Engineer: One arginine on a target loop is touched by both ends of the starting binder, a 65-residue minibinder with two helices. The target is human diphosphoinositol polyphosphate phosphohydrolase 3-alpha.

Target sequence: MKCKPNQTRTYDPEGFKKRAACLCFRSEREDEVLLVSSSRYPDRWIVPGGGMEPEEEPGGAAVREVYEEAGVKGKLGRLLGVFEQNQDPKHRTYVYVLTVTELLEDWEDSVSIGRKREWFKVEDAIKVLQCHKPVHAEYLEKLKLGGSPTNGNSMAPSSPDSDP

Starting binder: GISPDNSLEELEAMARRVEAAQRRVNYLIKVAEERGASEEAIARLYARHERLHRIAKYIDRLIDQ

Analyst: That arginine is target R40. The structures and binding effects discussed here all come from computation, and none is measured.

Engineer: The first candidate is H49S, in the binder's second helix, where the histidine hydrogen-bonds to the backbone of target P5. What happens?

Analyst: The change is predicted to strengthen binding, so this becomes the parent, the design that the next changes build on. S49 only grazes target K4, while binder Q22 and Y46 gain packing against target N6 and K2. A smaller side chain may let the target's N-terminal stretch settle against both helices.

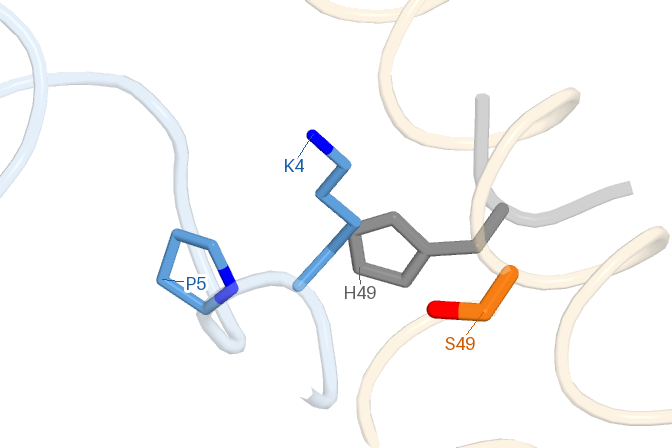
H49S beside target K4 and P5, with the old side chain gray, the new one orange and target residues blue. Here and below, any dashes link polar atoms that lie close in one sampled model; the text follows the consensus of the predictions, so the two can differ.

Engineer: What about K57H with R61Y, further along that helix? K57 forms salt bridges with target E53 and E68, and R61 with target E68, E69, E108 and D109.

Analyst: Together they are predicted to weaken binding greatly, and the parent stays. Neither new side chain can be placed reliably. Lost charge pairing or poorly fitting rings could be responsible, but the pair doesn't separate these.

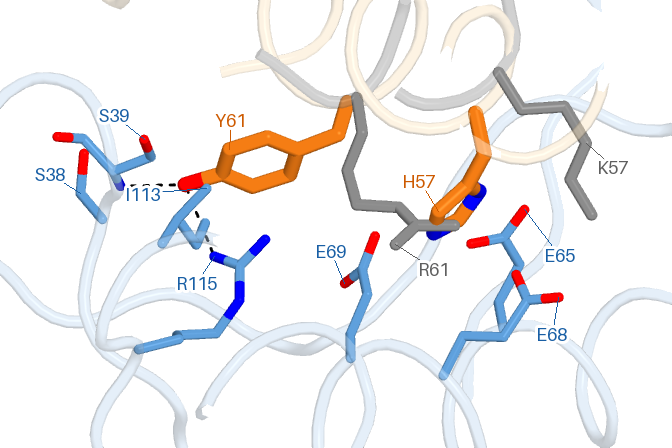
R61Y and K57H with target S38, S39, E65, E68, E69, I113 and R115.

Engineer: Take E50A and H53Y, also in the second helix. E50 pairs with target K4, while H53 rests on target K4, P5 and T8 and hydrogen-bonds to target E53.

Analyst: This candidate is predicted to strengthen binding slightly, and both changes carry forward. A50 makes no lasting contact. Y53 keeps the hydrogen bond and lies against target N6, T8 and E53. Its larger ring may make up for the missing salt bridge, though neither change is isolated.

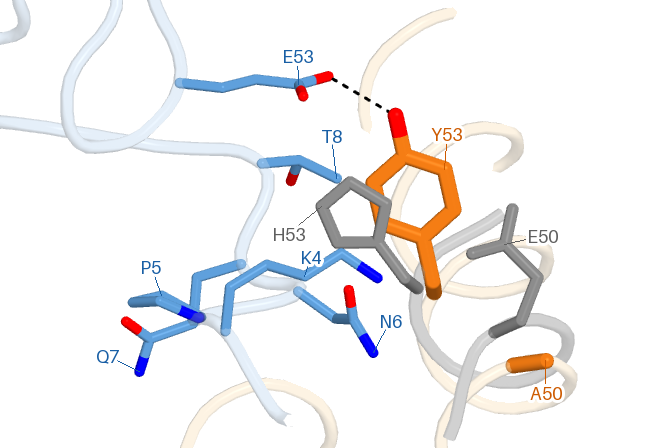
H53Y and E50A with target K4, P5, N6, Q7, T8 and E53.

Engineer: And R61Y alone? In this parent the arginine forms salt bridges with target E65, E68, E69 and D109, close to target R115.

Analyst: By itself it is predicted to weaken binding greatly, so it is dropped. The tyrosine again has no dependable position. A bulky, rigid ring probably fits poorly among these charged side chains.

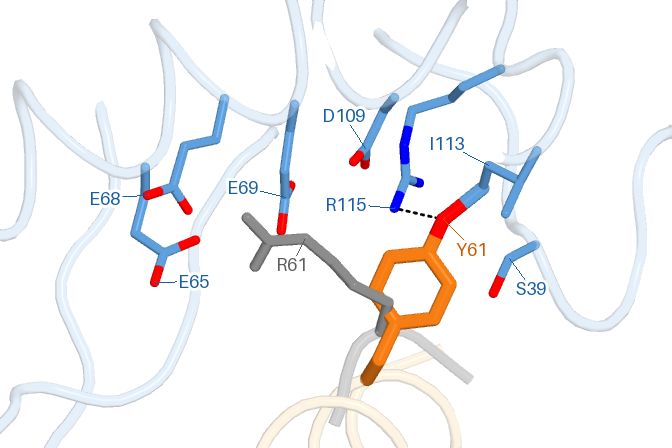
R61Y among target S39, E65, E68, E69, D109, I113 and R115.

Engineer: Suppose A15M, in the first helix, comes with A50E. A15 just brushes target R9, and A50 has no steady partner.

Analyst: Predicted binding is about the same, and the parent stands. M15 leans on target R9 and E50 regains its salt bridge to target K4. Hydrogen bonds to target N6 and R40 disappear elsewhere, perhaps cancelling those gains.

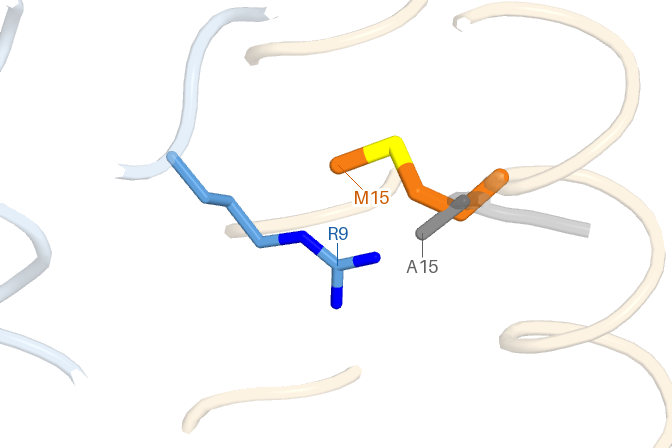
A15M beside target R9.

Engineer: How do N26I and Y46I fare? They sit on the first and second helices, and both original residues lie against target C3.

Analyst: The pair is predicted to weaken binding and isn't kept. I26 contacts target P5 and I46 target M1, while the binder loses hydrogen bonds to target N6, T8 and R40. Branched hydrocarbons may suit this loop less well than side chains able to hydrogen-bond, though either change could be responsible.

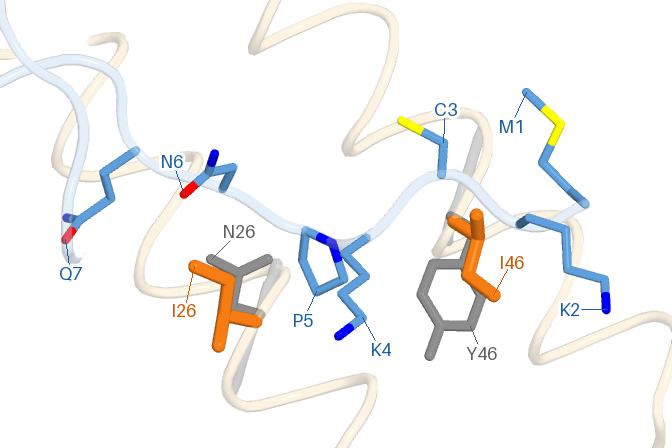
N26I and Y46I along target residues M1 through Q7.

Engineer: Next is A50E with Q65E, at the binder's C-terminus. A50 still lacks a partner. Q65 touches target S38 and R40, hydrogen-bonding to S38 and, through its backbone, to target K133.

Analyst: These changes are predicted to strengthen binding, and both enter the parent. E50 pairs with target K4 again. Binder E65 hydrogen-bonds to target S38 and S39, touches I46 and forms a salt bridge with R115, despite the target's nearby E69. Both acids find positive partners, a plausible benefit that can't be assigned to either alone.

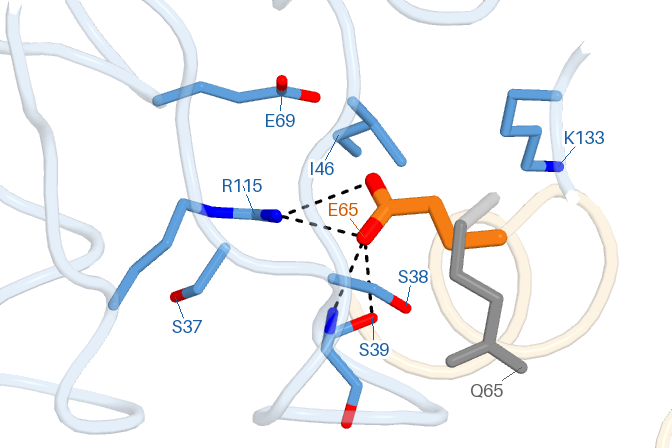
Q65E with target S37, S38, S39, I46, E69, R115 and K133.

Engineer: Consider N26E with I63W. N26 now hydrogen-bonds to target N6 and the backbone of K4 and P5. I63, late in the second helix, scarcely reaches target R9 and P89.

Analyst: That combination is predicted to weaken binding, so the parent is unchanged. W63 packs against target R9, K17 and P89, but E26 only skims target P5 and N6. Glutamate cannot donate hydrogen bonds as asparagine does, which may be the cost, although the tryptophan's bulk could also matter.

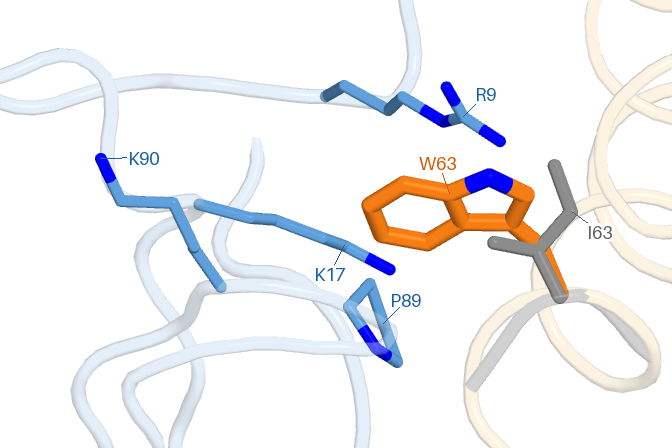
I63W with target R9, K17, P89 and K90.

Engineer: What does A15M do alone, given the alanine's faint contact with target R9?

Analyst: It is predicted to leave binding essentially unchanged, and A15 stays. Methionine again rests on target R9, so extra packing against that flexible side chain seems to be worth little.

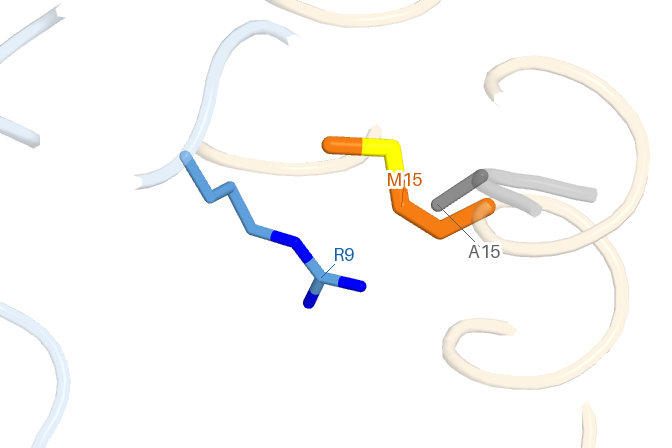
A15M next to target R9.

Engineer: And R61S? The arginine still pairs with target E65, E68, E69 and D109, near target R115.

Analyst: Serine is predicted to strengthen binding and joins the parent. It gives up those salt bridges and hydrogen-bonds to target S39 through both side chain and backbone, while binder D60 gains bonds to target T8 and R9. With tyrosine faring so poorly, the likely preference is for something small and polar. Removing a positive charge near target R115 may help too.

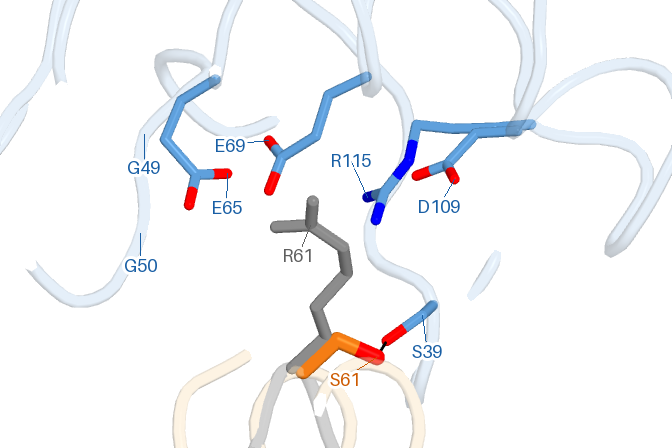
R61S with target S39, G49, G50, E65, E69, D109 and R115.

Engineer: What of E12W plus K57S? E12, in the first helix, pairs with target R9. K57 touches target T8 and forms salt bridges with target E53, E65 and E68.

Analyst: They are predicted to weaken binding, and neither is retained. W12 lies against target R9, and S57 has no consistent contact. Both changes remove charge pairing, so either could account for the decline.

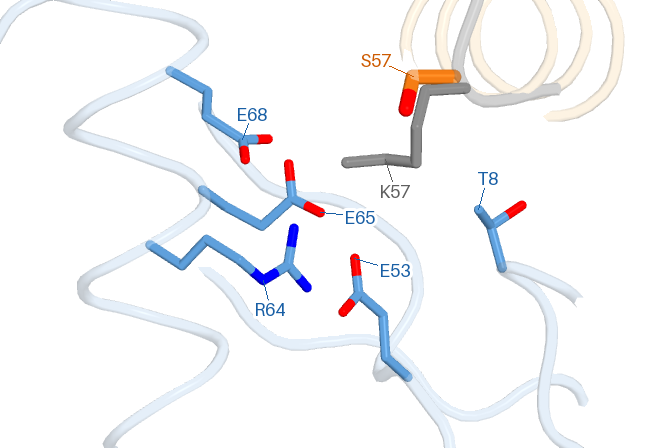
K57S with target T8, E53, R64, E65 and E68.

Engineer: Y53H and E65Q restore two starting residues. Y53 contacts target K4, P5, T8 and E53, while binder E65 engages target S38, S39, I46 and R115. What follows?

Analyst: Binding is predicted to stay about level, and the parent keeps Y53 and E65. H53 preserves the hydrogen bond to target E53. Q65 still holds target S38 and S39, and hydrogen-bonds to target E69 and R115. Those bonds may substitute for the salt bridge, though opposing effects of the two changes can't be excluded.

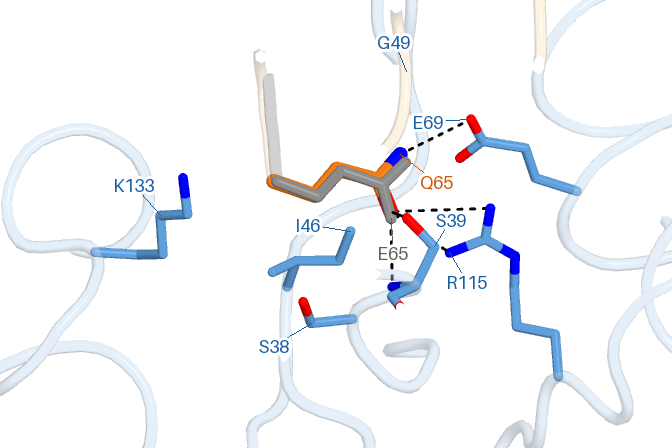
E65Q with target S38, S39, I46, G49, E69, R115 and K133.

Engineer: How about D64L, at the end of the second helix? The aspartate pairs with target K17 and hydrogen-bonds to target H91 and, through its backbone, K133.

Analyst: This single change is predicted to weaken binding greatly, so D64 remains. Leucine touches target R19 and P89 but loses those polar interactions. A hydrocarbon apparently cannot replace an acid in this basic patch.

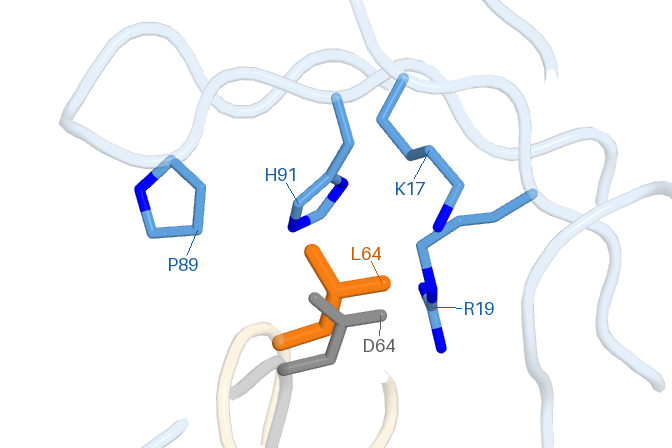
D64L with target K17, R19, P89 and H91.

Engineer: Then take E19S with Y46H. E19, in the first helix, rests on target Q7. Y46 covers target M1, K2 and C3 and hydrogen-bonds to the M1 backbone.

Analyst: The candidate is predicted to weaken binding and is set aside. S19 hydrogen-bonds to the backbone of target N6. H46 still touches target M1 and C3, but without the K2 contact or the hydrogen bond. The shorter ring may cover the terminus less well, though E19S could contribute.

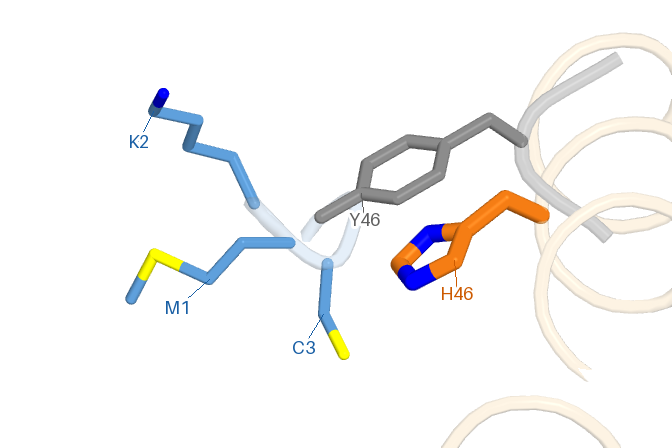
Y46H with target M1, K2 and C3.

Engineer: Which design comes out best overall?

Analyst: The one carrying H49S, H53Y, R61S and Q65E, with E50 restored. It is predicted to bind far more strongly than the start, with moderate confidence in the modelled interface.

Final binder: GISPDNSLEELEAMARRVEAAQRRVNYLIKVAEERGASEEAIARLYARSERLYRIAKYIDSLIDE

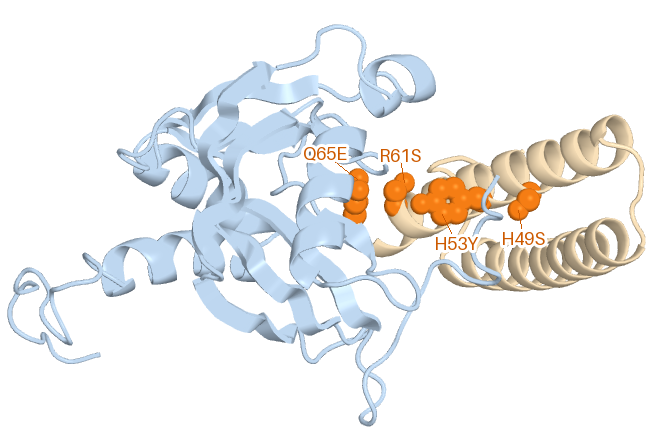
The whole final complex, with the target pale blue, the binder pale orange and side chains that differ from the start as orange spheres.

Engineer: So what does this target want from a binder?

Analyst: The predictions favor a polar C-terminal end: an acid at binder position 64 for target K17 and H91, and a small hydrogen-bonding residue at 61 for target S39. Glutamate or glutamine seems to serve at 65. They also favor serine over histidine at 49, and appear to accept tyrosine or histidine at 53. Binder P4, N6 and L62 hold target R40, though no candidate varies them.

Less firmly, since the evidence comes from paired changes, they favor keeping binder N26 and Y46 against the target's N-terminal stretch, E12 beside target R9, and K57 facing the target's glutamates. They argue most strongly against tyrosine at 61 and leucine at 64, and show no clear reward for added hydrophobic bulk around target R9.